# Reshaping a nanobody against a clostridial PilZ domain protein

The surface this nanobody covers on a PilZ domain protein from Clostridium is made of β-strands, an arginine-rich loop and the edge of a helix. Charged side chains lie among aliphatic and aromatic ones.

Target sequence: MDIEQASKKIYDINNLNLNNLIVGEKFYFIKENNISSEGQIVTKYDNCFAVSIFSGQPNYKPVAVNEKVQFIIATKSSAFNCSSQVLGCKIEDGFQLAVLSIPEIANTIERRRDPRLQIVTAVDYYNLPPSADYKTISQVPSLYFKKMKKTFTIDISKSGINIVTYKEDTPPKDGIISLFLEEKLDILASVIRTDFDEVSNNCKTAYEFKDIKKDKWDMLNKFISEKLKNQ

Starting nanobody: QVQLQESGGGSVQAGGSLRLSCVASGSISGITMMDWYRQAPGKQRELVAGIYSFDAAEYGDFVKGRFTISRDNAKNTVYLQMDSLKPEDTAVYYCAALQIRDSDFGIRYWGHGTQVTVSS

Modelled complex:
């Protein structure tokens, strides 16, 4: 509920400074416009702060002393794209601890506009060959629908879906997803991110909708809205 | 890294029409939604219309069928057709784009705004 309300607000960030940082908040390093590592703020000092970074995560890239780093700090209502210099770091027992200088704000960042419904429900999917570049769901050959694998959702929004997927040898680009509400909703979607979970030996794959028929999207939108009211 | 340039604002008599355009340039891969917002003097910025990359559109309640958002993906351009304009539509209109960077976060970019003035 609070996250949904925060995602709809226009973010107005005056200044990010050490008083705005909260120990325990999530922290995301960015390399070459991609999130490289997730961590959290562990300590604040007068002129710097410290973060911890789990080295076992899929996208882990360590930082080095004197490196200029770019990162995202998320709060309950907003997020900041920032830069700092690494003042010191060490690696211990699966974590990298890094001390960073006072952040300089590059941009304000908005959490996703569309609230997510946390729901576990049956869904079918198939990741298309990387060479495929369909623009509409109607262009997708029917044979791919016959190849779909059964799985379940982690969360759904008006513009995306996060599901459990099987590990694949070739990174997928696009996929098709069939969601079963009042009727079958077929979605052409692009893969945003795939995270492998070694504990479950499964992947968590986030998709962004690329094409969905209007009447199906209206049904999905209604379903999400009704479920969010009852939560 | 994404630049948004609005055009098409101006002055018009009540009942008239305007068409706003917004062109996105720069590192535009991953833009999933483009929006129009407006802000009248002394009021908070409010959503006028938004459109997803898959052409689904949403409108603010005050629009009541008078405005239409559309996009041309080949030109990375979003349009706002405004018909039956009223003096209360007078505002600065801002283009915005949401670029997805992660499943949890996107970067929202804003244009500089274009003035729309509707005379009674």
């Amino acid at each position: 509920m609070d996250i949904e309300q925060a995602s709809k607000k226009i973010y107005d960030i005056n200044n990010l400074n050490l008083n705005n940082l909260i120990v325990g908040e999530k922290f995301y390093f960015i390399k070459e416009n991609n999130i490289s590592s997730e961590g959290q703020i562990v300590t604040k000092y007068d002129n710097c702060f410290a973060v911890s970074i789990f080295s076992g995560q899929p996208n882990y890239k360590p930082v080095a002393v004197n490196e200029k780093v770019q990162f995202i700090i998320a709060t309950k209502s907003s997020a900041f794209n920032c830069s700092s210099q690494v003042l010191g770091c060490k690696i211990e027992d699966g974590f990298q601890l890094a001390v960073l200088s006072i952040p300089e704000i590059a941009n304000t960042i908005e959490r996703r506009r569309d609230p997510r419904l946390q729901i576990v429900t049956a869904v079918d999917y198939y990741n298309l060959p990387p060479s495929a570049d369909y623009k509409t769901i109607s262009q997708v050959p029917s044979l791919y629908f016959k190849k779909m694998k059964k799985t379940f959702t982690i969360d759904i929004s008006k513009s995306g879906i996060n599901i459990v997927t099987y590990k694949e040898d070739t990174p997928p680009k696009d996929g098709i997803i069939s969601l079963f509400l009042e009727e079958k909703l077929d979605i052409l979607a692009s893969v945003i991110r795939t995270d492998f979970d070694e504990v479950s030996n499964n992947c968590k794959t986030a998709y962004e909708f690329k094409d969905i028929k209007k009447d199906k999207w209206d049904m999905l939108n209604k379903f999400i809205s009704e479920k969010l009211k009852n939560q | 890294q994404v630049q948004l340039q609005e055009s098409g604002g101006g002055s018009v008599q009540a009942g008239g029409s305007l068409r706003l355009s917004c062109v996105a340039s720069g590192s535009i891969s991953g833009i999933t939604m483009m929006d129009w917002y407006r802000q009248a003097p002394g009021k908070q910025r409010e959503l006028v219309a938004g459109i997803y990359s898959f052409d689904a559109a949403e409108y603010g309640d005050f629009v009541k069928g008078r405005f239409t958002i559309s996009r041309d993906n080949a030109k990375n351009t979003v349009y706002l057709q405004m018909d039956s304009l009223k003096p209360e539509d007078t505002a600065v209109y801002y283009c915005a784009a949401l670029q997805i960077r992660d499943s949890d976060f996107g970067i929202r970019y804003w244009g500089h705004g274009t003035q729309v003035t509707v005379s009674s």

Every structure and outcome here is a computed prediction, and no binding has been measured. Residues are numbered sequentially along each chain, without an antibody numbering scheme.

At the start, the binder's CDR2 gathers around target Trp217, CDR1 meets target Arg113 and Glu208, and CDR3 runs along the target loop from Ile109 to Arg116. Each round mutates the parent, meaning the best design so far, and is judged against it.

## Round 1: asparagine in place of Tyr52, valine in place of Phe54 and of Ile107

All told, this variant is predicted to bind the target more weakly. In the parent, Tyr52 hydrogen-bonds to target Asp114, Phe54 lies against target Phe209 and Ile212, and both touch Ser159 and Trp217. Binder Ile107 rests on target Ile109.

The variant cannot be placed reliably. Smaller side chains plausibly cover less nonpolar surface, but no single mutation can be blamed. The parent stays.

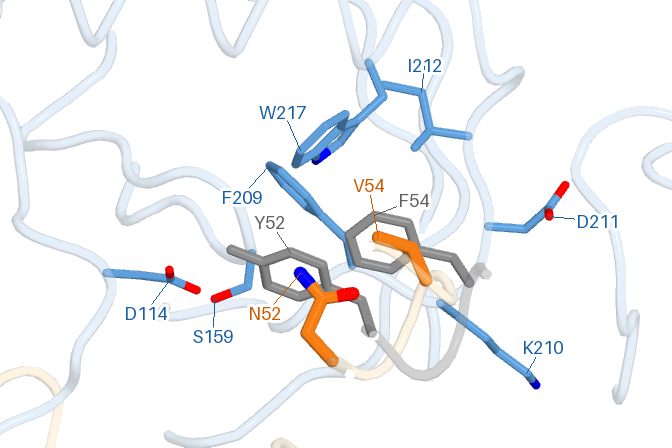
Valine in place of Phe54 and asparagine in place of Tyr52 near target Asp114, Phe209 and Trp217, with old side chains gray, new ones orange and target residues blue. Dashes in these pictures mark polar contacts in a single prediction; only those that persist from model to model count as bonds in the text.

## Round 2: aspartate in place of Glu58

The Asp58 variant is classed as affinity-preserving in the prediction. Like glutamate, aspartate at this CDR2 position forms salt bridges with target Arg113 and Lys158. The shorter side chain gives up contact with Trp217 and sits near the like-charged target Asp114, apparently at little net cost. Glu58 is retained.

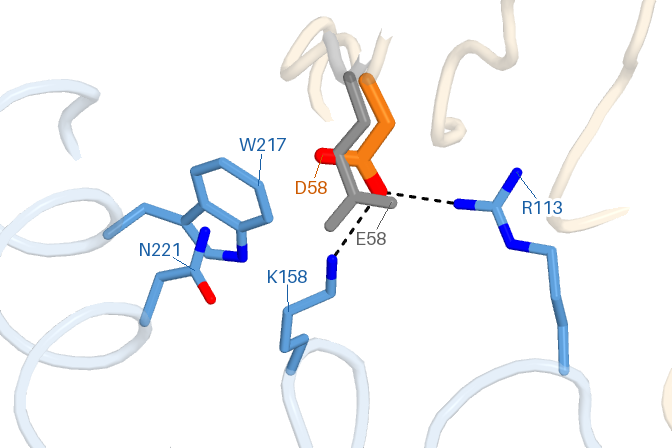
Aspartate in place of Glu58, with target Arg113, Lys158 and Trp217.

## Round 3: tryptophan in place of Met33, leucine in place of Arg101, serine in place of Asp104

These mutations are expected to leave the complex about as strong as before. In CDR1, Trp33 leans on target Arg113 as methionine does. In CDR3, Arg101 only grazes the target, whereas Leu101 settles against its Ile30, Ile35 and Ile72. Ser104 trades a salt bridge with target Arg116 for a backbone hydrogen bond with Arg112.

The pose shifts, and binder Asp35 loses its salt bridge with target Arg113. Gains and losses may cancel, and nothing is carried forward.

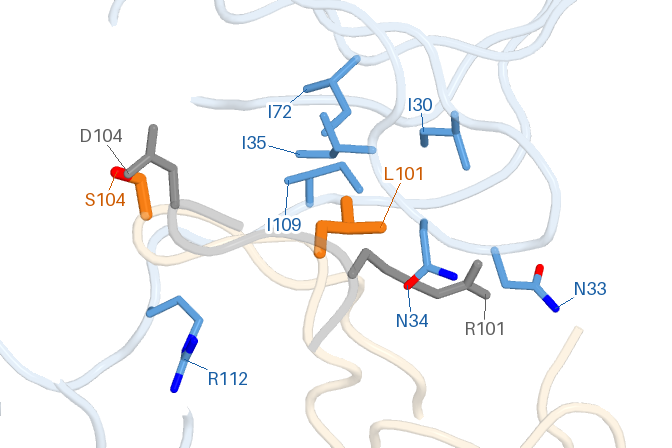
Leucine in place of Arg101 and serine in place of Asp104, with target Ile30, Ile35, Ile72 and Arg112.

## Round 4: leucine in place of Ser53

The predicted binding verdict for Leu53 is worsened. Ser53, in CDR2, only brushes target Glu208 and Phe209, yet leucine leaves the binder without a dependable pose. Such light contacts do not explain the loss, though the position may shape the loop between Tyr52 and Phe54. Serine stays.

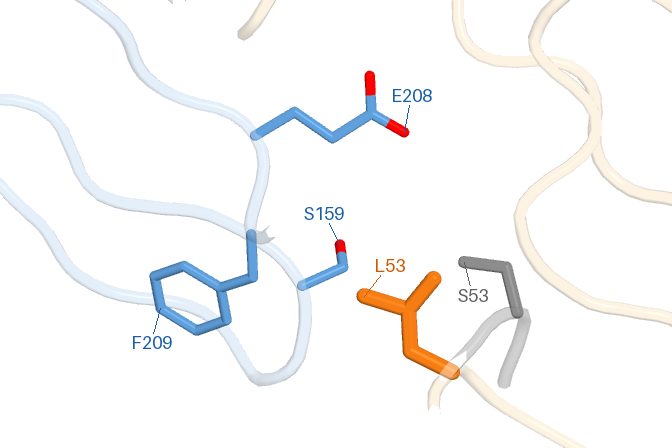
Leucine in place of Ser53, with target Ser159, Glu208 and Phe209.

## Round 5: alanine in place of Ser53, proline in place of Ala56, valine in place of Phe105

Predicted affinity after these mutations is reduced. In the parent, Ser53 skims the target, Ala56 touches its Trp217, and Phe105 of CDR3 lies on its Tyr28 and Arg111. The variant's placement is uncertain. Proline could distort CDR2, and valine lacks phenylalanine's broad face, but the effects cannot be separated. All are dropped.

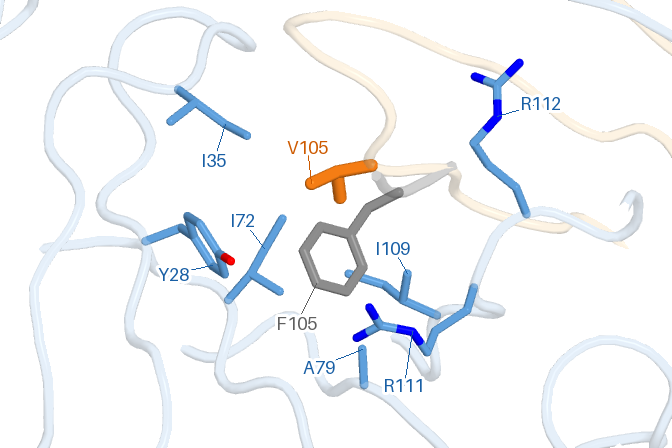
Valine in place of Phe105 near target Tyr28, Ile72 and Arg111, with the variant laid onto the parent's pose.

## Round 6: isoleucine in place of Phe54, glutamine in place of Glu58

All told, the Ile54/Gln58 variant is modelled to bind more weakly, and no trustworthy pose emerges. It removes both the ring beside target Phe209 and Trp217 and the charge that pairs with target Arg113 and Lys158. Either loss could be responsible, and the parent stands.

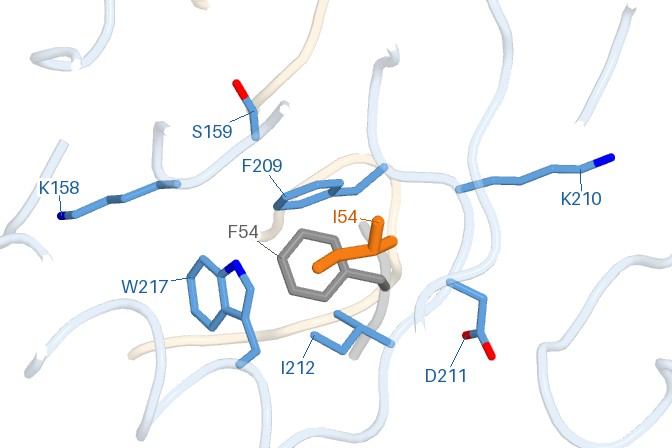
Isoleucine in place of Phe54, with target Phe209, Ile212 and Trp217.

## Round 7: arginine in place of Ile100

The Arg100 variant is computed to be affinity-enhancing. Ile100, in CDR3, rests on target Ile192. Arginine lies along target Glu208 and forms a salt bridge with it, which seems to outweigh a lost hydrogen bond between binder Ser103 and target Arg112. This variant becomes the parent.

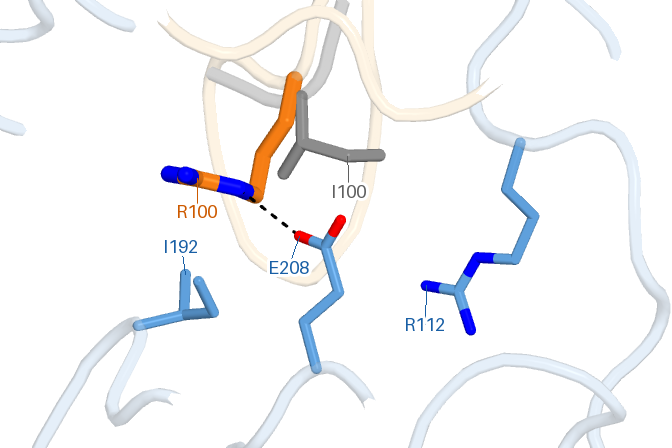
Arginine in place of Ile100, with target Arg112, Ile192 and Glu208.

## Round 8: histidine in place of Gly30, isoleucine in place of Ala57

This pair is expected to strengthen the complex. Position 30 in CDR1 has no stable target contact before or after, and Ile57 in CDR2 adds only a glancing touch on target Trp217. Elsewhere, binder Phe54 gains contact with target Lys210, and binder Ser103 with target Ile192. The benefit may therefore be indirect, and neither mutation earns credit alone. Both are carried forward.

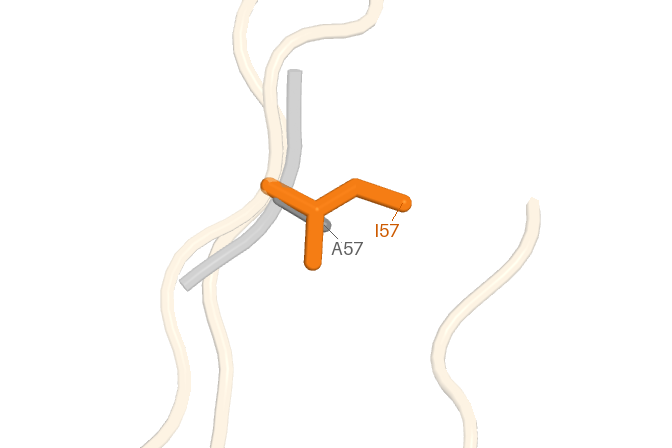
Isoleucine in place of Ala57, with no target residue near enough to draw.

## Round 9: asparagine in place of Arg100

For Asn100, the computed binding verdict is worsened. In the current parent, Arg100 lies against target Ile192 and pairs with Glu208. Asparagine offers only a hydrogen bond to Glu208, and binder Asp104 loses a salt bridge with target Arg112. A new hydrogen bond from binder Thr32 to Glu208 does not appear to make up for arginine's reach and charge. Arg100 remains.

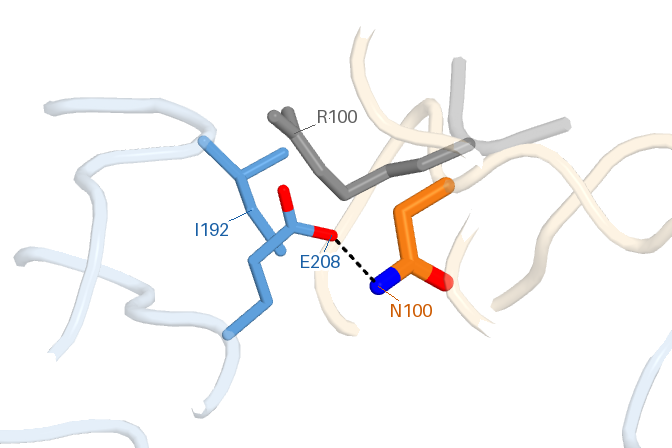
Asparagine in place of Arg100, with target Ile192 and Glu208.

## Round 10: tyrosine in place of Arg100, serine in place of Tyr109

Modelled affinity after these CDR3 mutations is greatly reduced. Tyr100 gives up target Ile192 and Glu208 and merely skims Arg113, Asp114 and Ser159. Ser109 grazes target Asn107, where tyrosine has no lasting target contact. Losing the Glu208 salt bridge fits the previous round, although Ser109 may contribute too. Neither is kept.

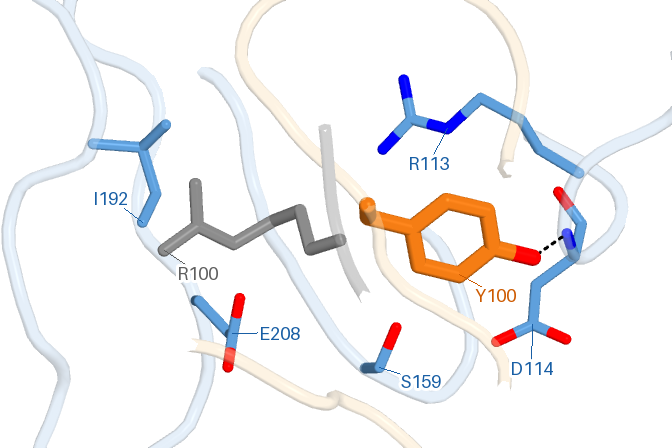
Tyrosine in place of Arg100, with target Arg113, Asp114, Ile192 and Glu208.

## Round 11: arginine in place of Ser53, lysine in place of Leu98

All told, the Arg53/Lys98 variant is predicted to bind far more weakly. Both original residues are only lightly engaged. Arg53 now hydrogen-bonds to target Ser190, and Lys98 in CDR3 forms a salt bridge with target Glu208. However, binder Phe54 loses target Lys210, and binder Phe105 loses target Ile72. The new polar contacts may come at the expense of aromatic packing. The parent is unchanged.

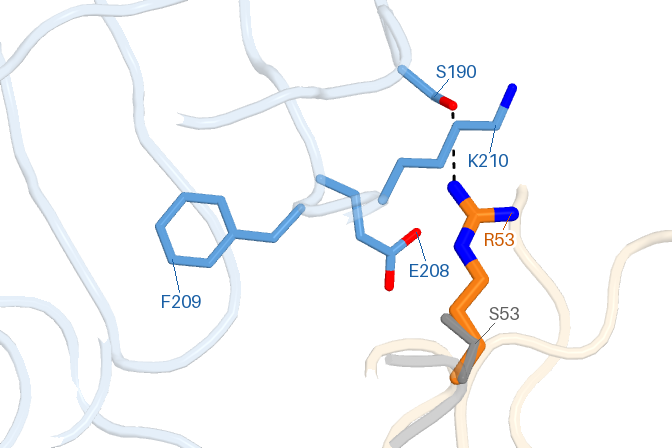
Arginine in place of Ser53 near target Ser190, Glu208 and Phe209, with the parent laid onto the new pose.

## Round 12: arginine in place of Ile107

The prediction marks the Arg107 variant as affinity-lowering. Ile107 makes a hydrophobic contact with target Ile109, while arginine finds no stable partner, and binder Ser103 slips off target Ile192. A charged side chain seems ill suited to this spot, so isoleucine stays.

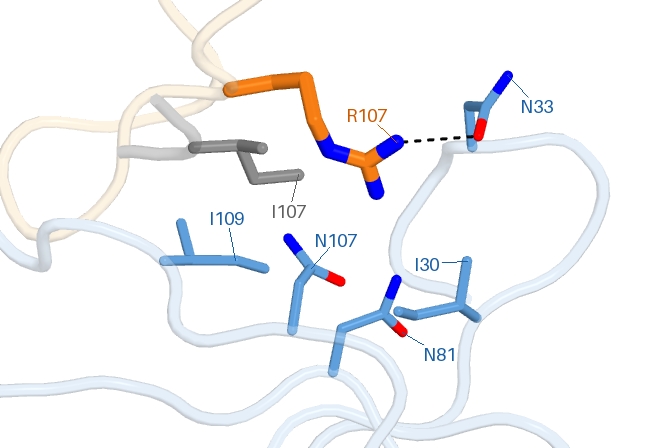
Arginine in place of Ile107, with target Asn81, Asn107 and Ile109.

## Round 13: glutamate in place of Asp35, phenylalanine in place of Tyr109

These mutations are expected to weaken the complex greatly. Glu35 keeps aspartate's salt bridge with target Arg113, and neither ring at binder position 109 holds a target contact. Binder Ser103 loses its packing on target Ile192, and binder Arg108 its packing on target Glu110, but the contacts do not explain so large a drop. Both mutations are discarded.

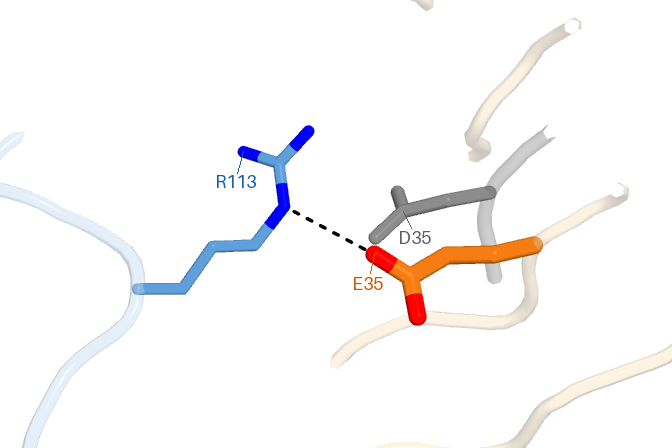
Glutamate in place of Asp35, with target Arg113.

## Round 14: isoleucine in place of Arg101, glycine in place of Asp102, glutamate in place of Ser103

The predicted binding verdict for this CDR3 trio is improved. Ile101 lies on target Ile30, replacing arginine's contacts with Asn33 and Ile35. Gly102 exchanges aspartate's contact with target Ile35 for a backbone hydrogen bond with Asn33. Where Ser103 touches target Ile192 and hydrogen-bonds to Arg116, Glu103 forms a salt bridge with Arg116, touches Ala206 and hydrogen-bonds to Arg112 through the backbone.

Binder His30 also gains target Asn33, and binder Phe105 gains target Ile109. The loop appears to fit better as a whole, and all three mutations are kept.

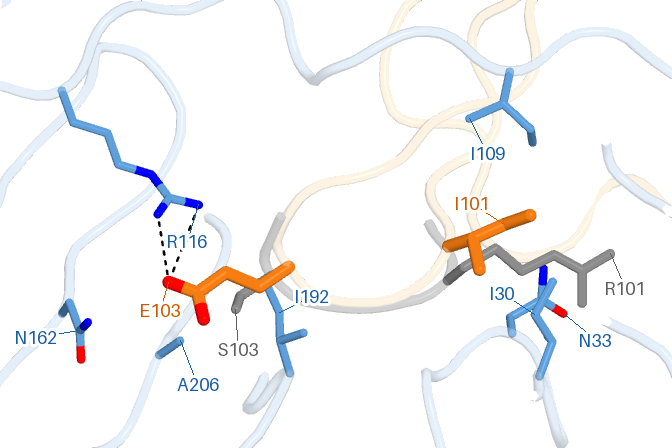
Glutamate in place of Ser103 and isoleucine in place of Arg101, with target Ile30, Asn33, Arg116 and Ala206.

## The resulting design

The best design carries His30, Ile57, Arg100, Ile101, Gly102 and Glu103. It is predicted to bind far better than the starting nanobody, with moderate confidence in the modelled interface.

Final nanobody: QVQLQESGGGSVQAGGSLRLSCVASGSISHITMMDWYRQAPGKQRELVAGIYSFDAIEYGDFVKGRFTISRDNAKNTVYLQMDSLKPEDTAVYYCAALQRIGEDFGIRYWGHGTQVTVSS

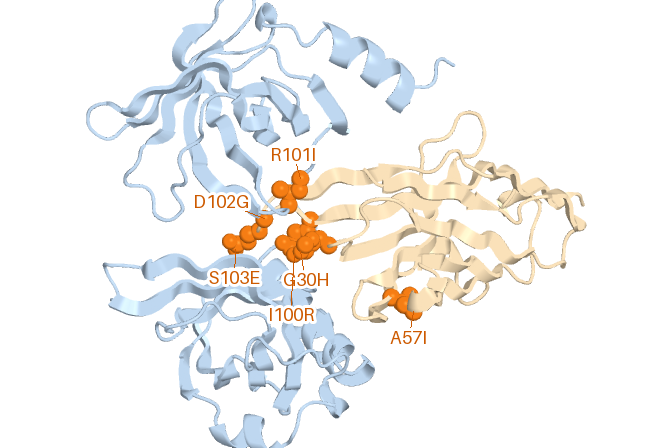
The final complex, with the target pale blue, the binder pale orange and side chains that differ from the start as orange spheres.

## What this target wants from a binder

The predictions favor a long, positive side chain at binder position 100, pairing with target Glu208, and a hydrophobic one at 107, against target Ile109. Single mutations support both.

Evidence for the rest comes mostly from grouped mutations and modelled contacts. It favors aromatic rings at binder positions 52 and 54 around target Trp217, and at 105 beside target Tyr28 and Ile72. Acidic residues suit binder position 58, facing target Lys158, and positions 103 and 104, facing target Arg116. Ile101 and Gly102 fit beside target Ile30 and Asn33, and His30 and Ile57 help as a pair.

The predictions disfavor replacing binder Ser53, shrinking those aromatic rings, removing the charge at 100 or adding one at 107. Binder Asp35 and Tyr109 also warrant caution, since even conservative mutations fare poorly together. A new salt bridge is no guarantee of better predicted binding when packing elsewhere is lost.